# Side-chain swaps in an antibody Fv against a DUF2384 protein

The target is a DUF2384 domain-containing protein from Alginatibacterium sediminis.

Target sequence: MSTLPGAEQEQRKMVIAGFKAVNKIMFNWGCSKPQIQSILAIPEDVYSEFISNADSIALNSEQIERLSHILNIHRALRLKFYNQENVSGFMSLENHNPPFEGHKPLDFISGGSLADLSNVASWLDVNPSEYLA

Starting Fv, with heavy (HC) and light (LC) chains each numbered sequentially: VH: DVQLQESGPSLVKPSQTLSLTCSVTGDSNSNRAWSWIRKFPGNRLEYMGYVLNDKFTFYNPSLKSRISITRDTSKNQYYLDLNSVTTEDTATYYCANRDLDYWGQGTLVTVSA VL: DIVLTQSPATLSVTPGNSVSLSCRASQSVDYFLHWYQQKSHESPRLLIKYADNRASGIPSRFRGRGRGTRFRLSINSVETEDFGMYFCQQSIQRPYTFGGGTKLEIK

In silico complex, binder last:
Amino acid sequence: MSTLPGAEQEQRKMVIAGFKAVNKIMFNWGCSKPQIQSILAIPEDVYSEFISNADSIALNSEQIERLSHILNIHRALRLKFYNQENVSGFMSLENHNPPFEGHKPLDFISGGSLADLSNVASWLDVNPSEYLA
Amino acid sequence: DVQLQESGPSLVKPSQTLSLTCSVTGDSNSNRAWSWIRKFPGNRLEYMGYVLNDKFTFYNPSLKSRISITRDTSKNQYYLDLNSVTTEDTATYYCANRDLDYWGQGTLVTVSA
Amino acid sequence: DIVLTQSPATLSVTPGNSVSLSCRASQSVDYFLHWYQQKSHESPRLLIKYADNRASGIPSRFRGRGRGTRFRLSINSVETEDFGMYFCQQSIQRPYTFGGGTKLEIK
């Protein structure tokens, strides 16, 4: 598939929309700005510029993958919970299942490890009924 | 530009506590994880552990009873304490970010009577 | 602990030739395998992250590949500045571990 100027603009719009959605999701999880920046691997000045003028910011492929993991985690949680308070409850309560080993899921991912994000997304996706029943 | 610099003693006696400081410049995010790694003579690298900005830590089980990693966010400094050292703890000690993209210069610590 | 086994332990090469270094994991690390270069008296330098992504500023002659338990680092047309130690490292699970290293030296 060739990369035409219009296709690049549409792809950029999708990334911007994805970031806006992820930022809102993470806010609703109770993330602070430093946590969002760490989890998404976005420098403070880039994050601030995005908030002021999202249309002028580009993300690298790793940062886009991080967005995808957050969206996948959110999607998996929404399949199990009817409202955001219950989604936040899962992220905020100590969880003794691997990989959390007694930590809150939010705290577990807050260090910014891509592997941690990927593992949590996969964990939630594979056997959702087993985790919460 | 993120820069890391280790500081502390270069010589420690057996049974004492090895204490090192990592000073970080160019990054003020209070929710970053910072790591300690050591390289033994003979080129063996060992990941020692990390501290997260909100007091979460991980320690390599091989060191768990002897190691403490702490931070002072106001100084942007991170500390390694390794208790009850032996000559087998002689190594070059590095601090790094969690993903090991940025490393300090390293500091050689010799444990000798 | 996940054991990473690097081979060969030492690799002698004439500048201009190409080489391939091996890293094998005792269990799957998916793509969470990284490569570092360390020259004498220097800190480790990240070359490749996530199996095949070159770090910023790393020449295109360095290429990584692999997934699961078998990984390779290739250096196309080795330059004199490339001699030193090479380590692989996994980040899929704690404790993170390193391979024993491959020494790349001039033939």

Every structure and binding outcome described here comes from computation, not from experiment.

(1) HC Asn29→Thr + HC Asn31→Asp + HC Phe56→Tyr sharply lowers predicted affinity relative to the starting design. Originally, both asparagines lie against target Pro34, HC Asn31 hydrogen-bonds to target Ser38 and Ser110, and HC Phe56 rests on target His103 and Asp107. The candidate cannot be placed reliably on the target, so its contacts are unknown and no single swap can be blamed.

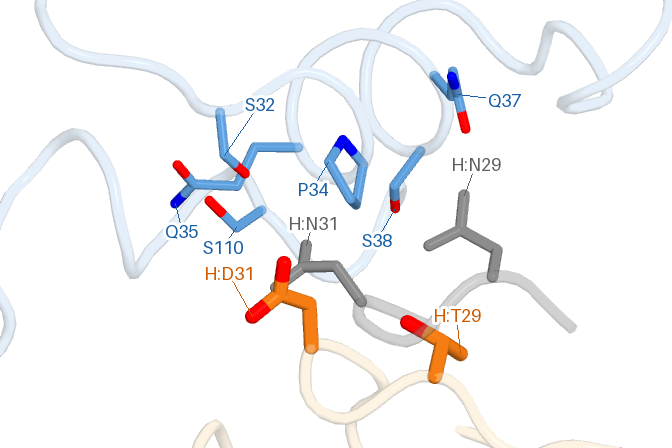
HC Asn31→Asp and HC Asn29→Thr near target Pro34, Gln35 and Ser38, with old side chains gray, new ones orange and target residues blue. Throughout, dashed lines are the polar contacts of just the one model drawn; a bond that most other predictions lack is treated as absent in the text.

(2) HC Phe56→Tyr + LC Ser91→Asn + LC Arg94→Leu underperforms the starting design by a wide margin in silico. LC Ser91 only grazes target Ala115, whereas LC Arg94 forms a salt bridge with target Asp116. Leucine cannot pair with that charge, a plausible cost, although no dependable model of the new complex emerges.

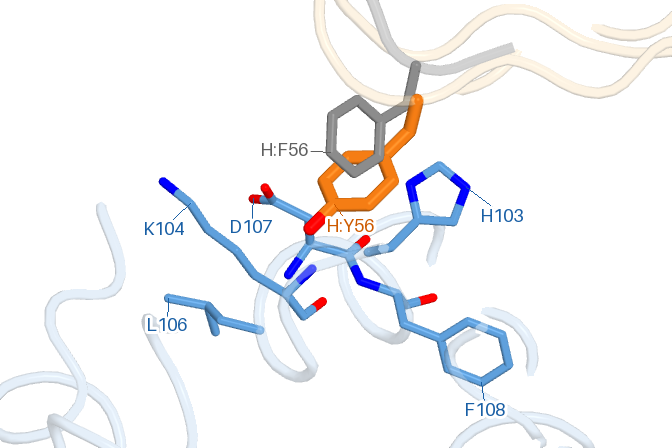
HC Phe56→Tyr, overlaid on the earlier design's pose, near target His103, Asp107 and Phe108.

(3) For HC Asn31→Ala + HC Leu52→Thr + LC Tyr31→Thr, the predicted effect is strongly negative. The swaps shorten side chains that meet target Pro34 and Gln35, Ser110, and Glu65, respectively. Trimming these scattered contacts together may be too costly, but the candidate's binding position is unresolved.

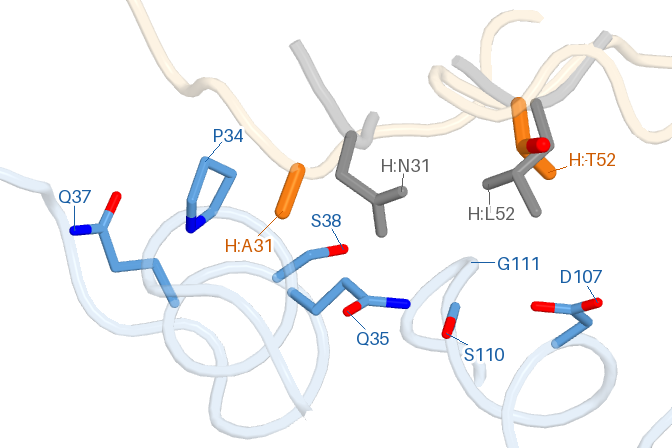
HC Asn31→Ala and HC Leu52→Thr, overlaid on the earlier design's pose, near target Pro34, Ser38 and Ser110.

(4) HC Leu52→Thr alone leaves predicted affinity about level and is not kept. Leucine sits against target Ser110, while the shorter threonine only brushes Ser110 and Gly111. HC Asn31 loses contacts, but HC Arg32 reaches target Ser38, and HC Arg98 hydrogen-bonds to the target Gly112 backbone while nearing the like-charged Arg66. These gains and losses may cancel.

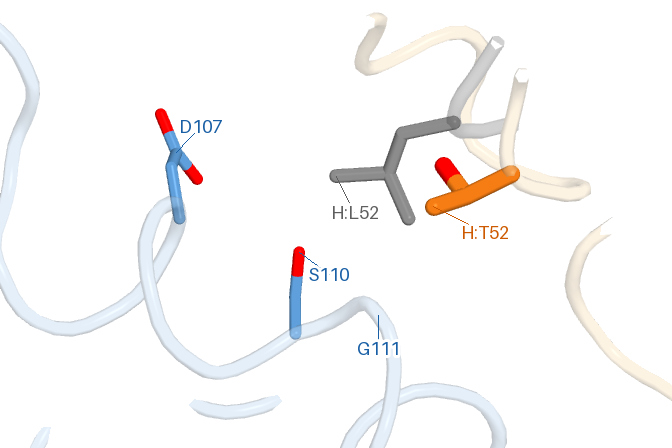
HC Leu52→Thr beside target Asp107, Ser110 and Gly111.

(5) With HC Asp99→Arg + LC Ser91→Asp + LC Ile92→Ala, predicted affinity rises, and the candidate becomes the current lead. In CDR-H3, HC Asp99 hardly reaches the target, while the longer arginine lies against target Ala41, despite the positive charge of target Arg66 nearby. LC Asp91 remains marginal, and LC Ala92 loses the backbone hydrogen bond to target Asn119. Arginine's reach may explain the gain, but its contribution is not isolated.

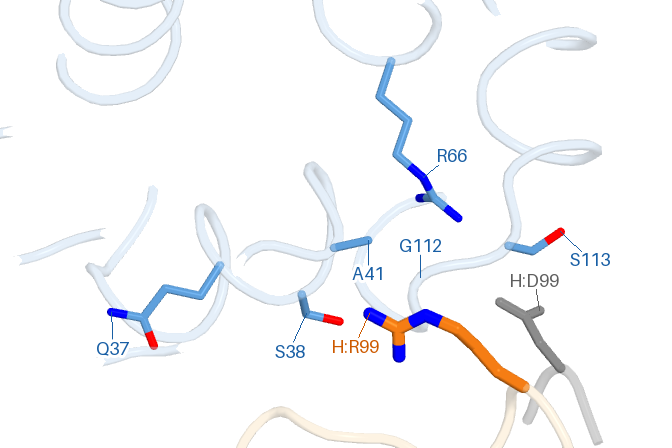
HC Asp99→Arg among target Ser38, Ala41, Arg66 and Gly112.

(6) HC Arg99→Asn + LC Phe32→Tyr + LC Arg94→Trp greatly underperforms the current lead in silico. The swaps remove the arginine at target Ala41, add a hydroxyl to the ring covering target Leu114 and Ala115, and take away the charge paired with target Asp116. Any of these could matter, and the modelled complex is too uncertain to distinguish them.

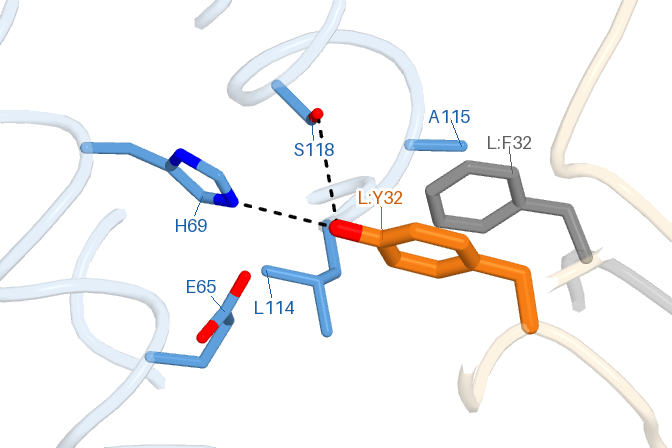
LC Phe32→Tyr beside target Leu114, Ala115 and Ser118.

(7) After HC Leu52→Thr + HC Asp54→Ser + LC Asn53→Thr, predicted affinity falls steeply. In the current lead, HC Leu52 touches target Asp107 and Ser110, while the other swapped residues make no lasting contact. The candidate has no trustworthy placement, and since the HC Leu52 swap was neutral in candidate 4, the contacts do not explain this loss.

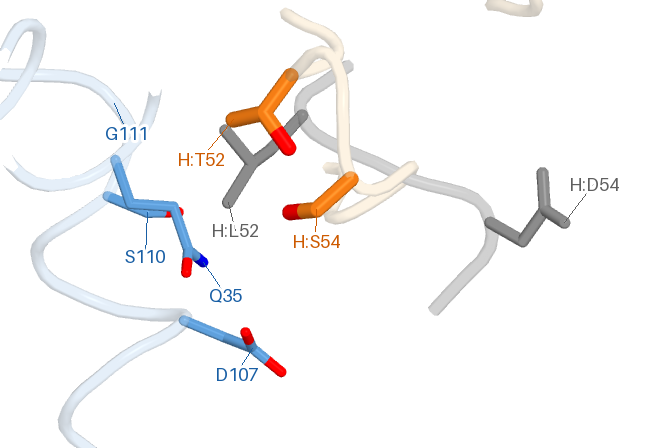
HC Leu52→Thr and HC Asp54→Ser near target Gln35, Asp107 and Ser110.

(8) LC Tyr31→Lys outperforms the current lead in silico and is carried forward. In CDR-L1, tyrosine's hydrogen bond to Glu65, on a target helix, gives way to a salt bridge with the same residue. The gain belongs to this lone swap, probably because a flexible, positive side chain complements the carboxylate better than a neutral hydroxyl does.

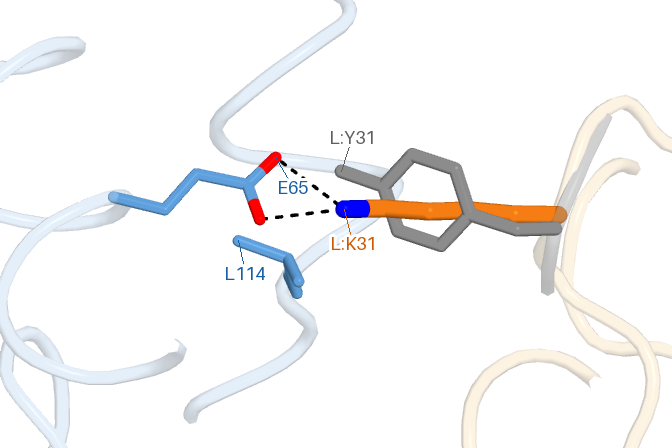
LC Tyr31→Lys with target Glu65 and Leu114.

(9) HC Leu52→Ser + HC Phe56→His + HC Arg98→Asn has a large negative predicted effect. Serine loses leucine's packing against target Asp107 and Ser110. Histidine hydrogen-bonds to target Asp107 but gives up the phenyl ring's contacts with His103 and Phe108. Asparagine forfeits the salt bridge to target Asp116. New contacts elsewhere, including HC Ala33 against target Gly111, apparently fail to compensate.

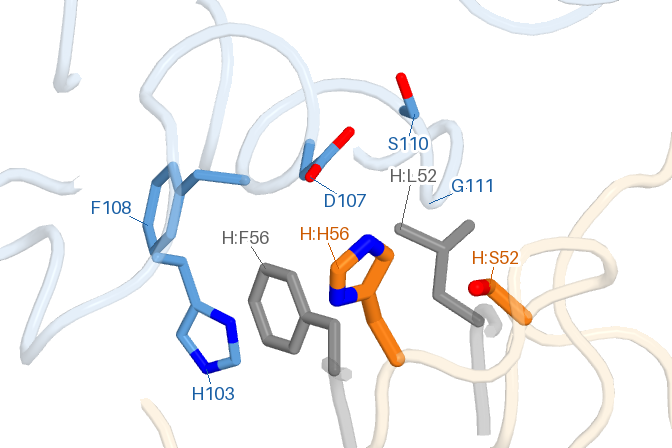
HC Phe56→His and HC Leu52→Ser near target His103, Asp107, Phe108 and Ser110.

(10) For HC Phe56→Ala + HC Arg98→Ala + HC Asp101→Glu, the predicted effect is positive, making this the current lead. HC Ala56 retains only the contact with target Asp107, HC Ala98 cannot bridge to target Asp116, and HC residue 101 has no stable contact before or after. However, HC Thr57 and HC Phe58 now engage target His103, and HC Ala33 meets target Gly111. Smaller side chains may let these other residues settle closer. Losing the HC Arg98 salt bridge therefore seems insufficient to explain candidate 9.

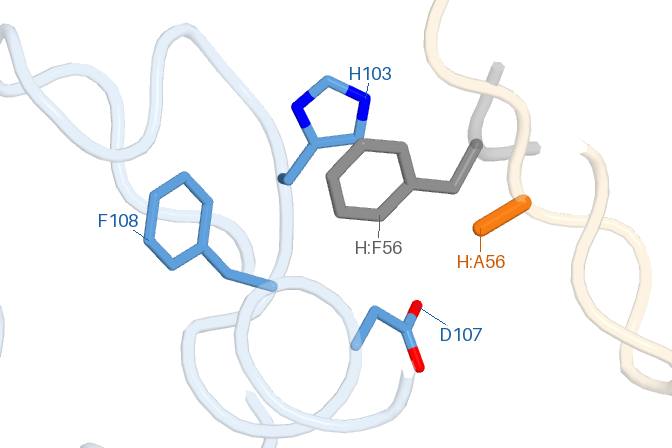
HC Phe56→Ala beside target His103, Asp107 and Phe108.

(11) With HC Phe58→Leu + HC Arg99→Tyr + LC Phe32→Leu, predicted affinity falls far below that of the current lead. There, HC Phe58 covers target His103, Asp107 and Phe108, LC Phe32 covers target Leu114 and Ala115, and HC Arg99 hydrogen-bonds to the target backbone at Ser38 and Gly112. Leucine lacks a broad aromatic face and tyrosine lacks arginine's array of donors. Both are possible causes, though the new binding geometry is uncertain.

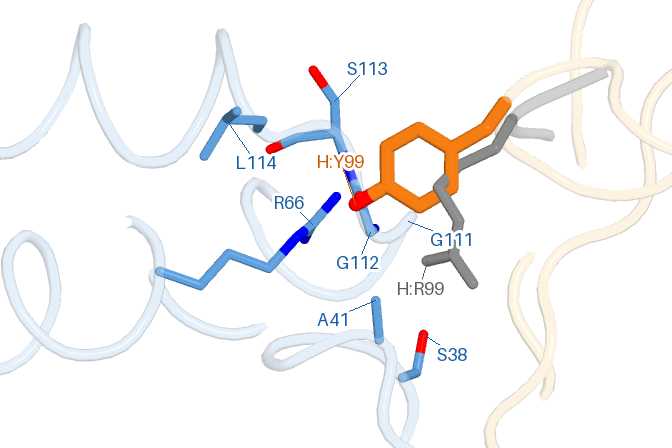
HC Arg99→Tyr, overlaid on the earlier design's pose, near target Ser38, Arg66 and Gly112.

(12) HC Arg32→Thr + HC Leu52→Asn + HC Ala56→His underperforms heavily in silico. The new side chains hydrogen-bond to target Ser38, Ser110 and Asp107, respectively. Yet the packing of HC Leu52 disappears, HC residue 32 leaves target Pro34, and HC Phe58 loses target His103 and Phe108. As in candidate 9, added hydrogen bonds appear not to repay lost packing, perhaps because polar groups must shed water to form them.

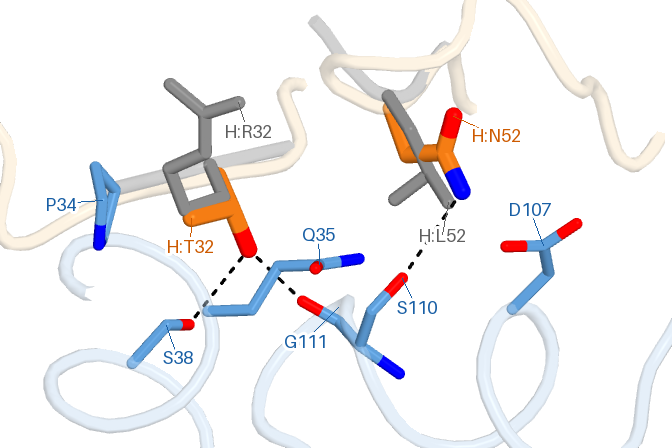
HC Arg32→Thr and HC Leu52→Asn near target Pro34, Ser38, Asp107 and Ser110.

(13) The predicted effect of HC Ser30→Gln + LC Phe32→Tyr + LC Arg94→Phe is strongly negative. Glutamine gains packing against target Pro43, and tyrosine preserves the contacts with target Leu114 and Ala115. LC Phe94, however, disengages, losing arginine's salt bridge to target Asp116 and its contact with Phe108. This is the likeliest cause and agrees with candidates 2 and 6, although LC Arg94 is never swapped alone.

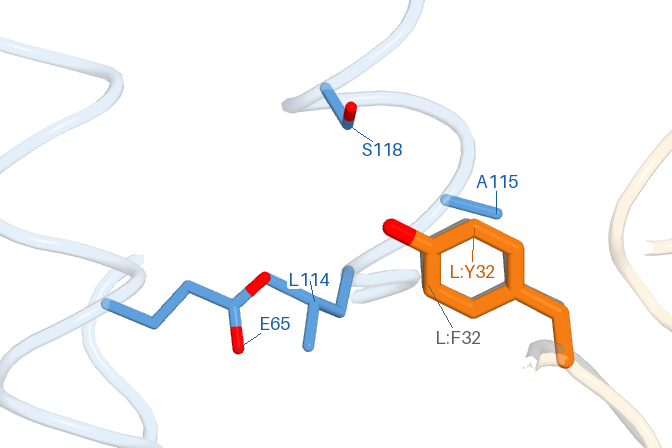
LC Phe32→Tyr near target Glu65, Leu114, Ala115 and Ser118.

(14) HC Asn53→Phe + HC Asp54→Ser + HC Thr57→Ala roughly matches the current lead in silico and is not adopted. HC residue 53 makes no persistent contact in either form. Serine gains a hydrogen bond to target Asp107, while alanine loses the backbone bond to target His103, which may amount to an even exchange.

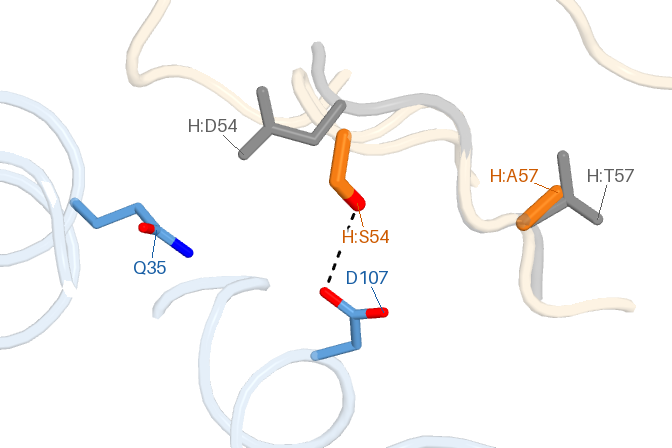
HC Asp54→Ser and HC Thr57→Ala with target Gln35 and Asp107.

(15) After HC Leu52→Thr + HC Asn53→Phe + HC Asp54→Ser, predicted affinity is essentially unchanged, and the current lead stands. Threonine keeps target Ser110 but loses Asp107, which the serine now hydrogen-bonds. Phenylalanine meets target Pro34, while LC Tyr50 loses its bond to target Arg66. The swaps shared with candidate 7 are tolerated here, so that earlier loss may reflect LC Asn53→Thr or the different surrounding sequence.

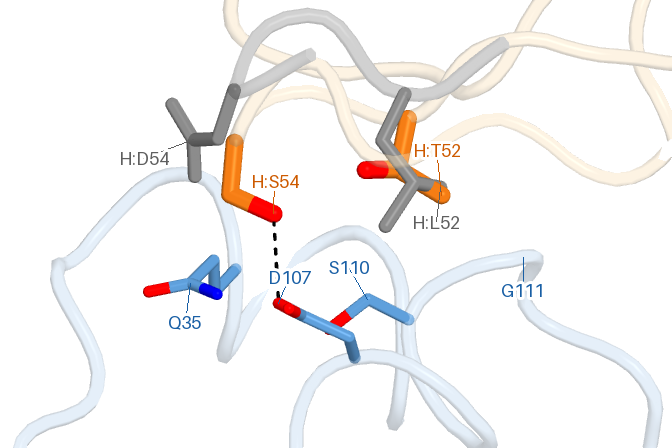
HC Leu52→Thr and HC Asp54→Ser beside target Gln35, Asp107, Ser110 and Gly111.

Candidate 10 is the best design overall, with predicted affinity far above that of the start. It combines the swaps of candidates 5, 8 and 10: HC Phe56→Ala + HC Arg98→Ala + HC Asp99→Arg + HC Asp101→Glu + LC Tyr31→Lys + LC Ser91→Asp + LC Ile92→Ala.

Final sequence: VH: DVQLQESGPSLVKPSQTLSLTCSVTGDSNSNRAWSWIRKFPGNRLEYMGYVLNDKATFYNPSLKSRISITRDTSKNQYYLDLNSVTTEDTATYYCANARLEYWGQGTLVTVSA VL: DIVLTQSPATLSVTPGNSVSLSCRASQSVDKFLHWYQQKSHESPRLLIKYADNRASGIPSRFRGRGRGTRFRLSINSVETEDFGMYFCQQDAQRPYTFGGGTKLEIK

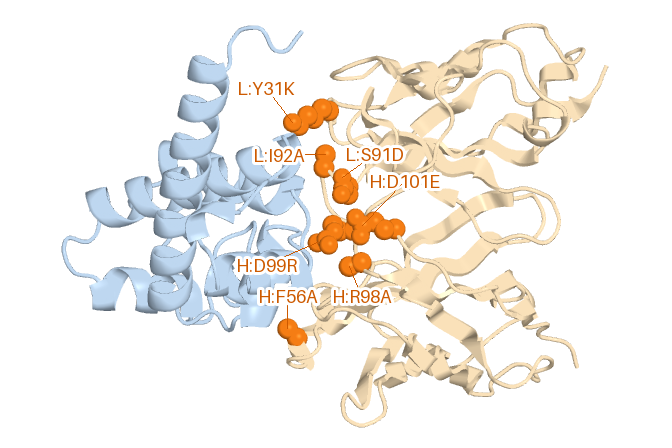
The final complex, with the target pale blue, the binder pale orange and side chains that differ from the start as orange spheres.

The predictions favor positive light-chain residues opposite the target's helical carboxylates: LC Lys31 at Glu65, LC Arg94 at Asp116 and the untested LC Lys49 at Glu62. Only the benefit of LC Lys31 is shown in isolation. Aromatic rings supply much of the packing, with LC Phe32 and LC Tyr50 on target Leu114, and HC Phe58 on target His103, Asp107 and Phe108.

Elsewhere on the heavy chain, the predictions favor small residues at positions 56 and 98 together, a long hydrogen-bond donor such as arginine at 99 to reach the target backbone, and leucine or threonine at 52 beside target Ser110. They disfavor combinations that replace LC Arg94 with a hydrophobic residue, alter LC Phe32, or trade CDR-H2 packing for hydrogen bonds by pairing serine or asparagine at HC position 52 with histidine at 56.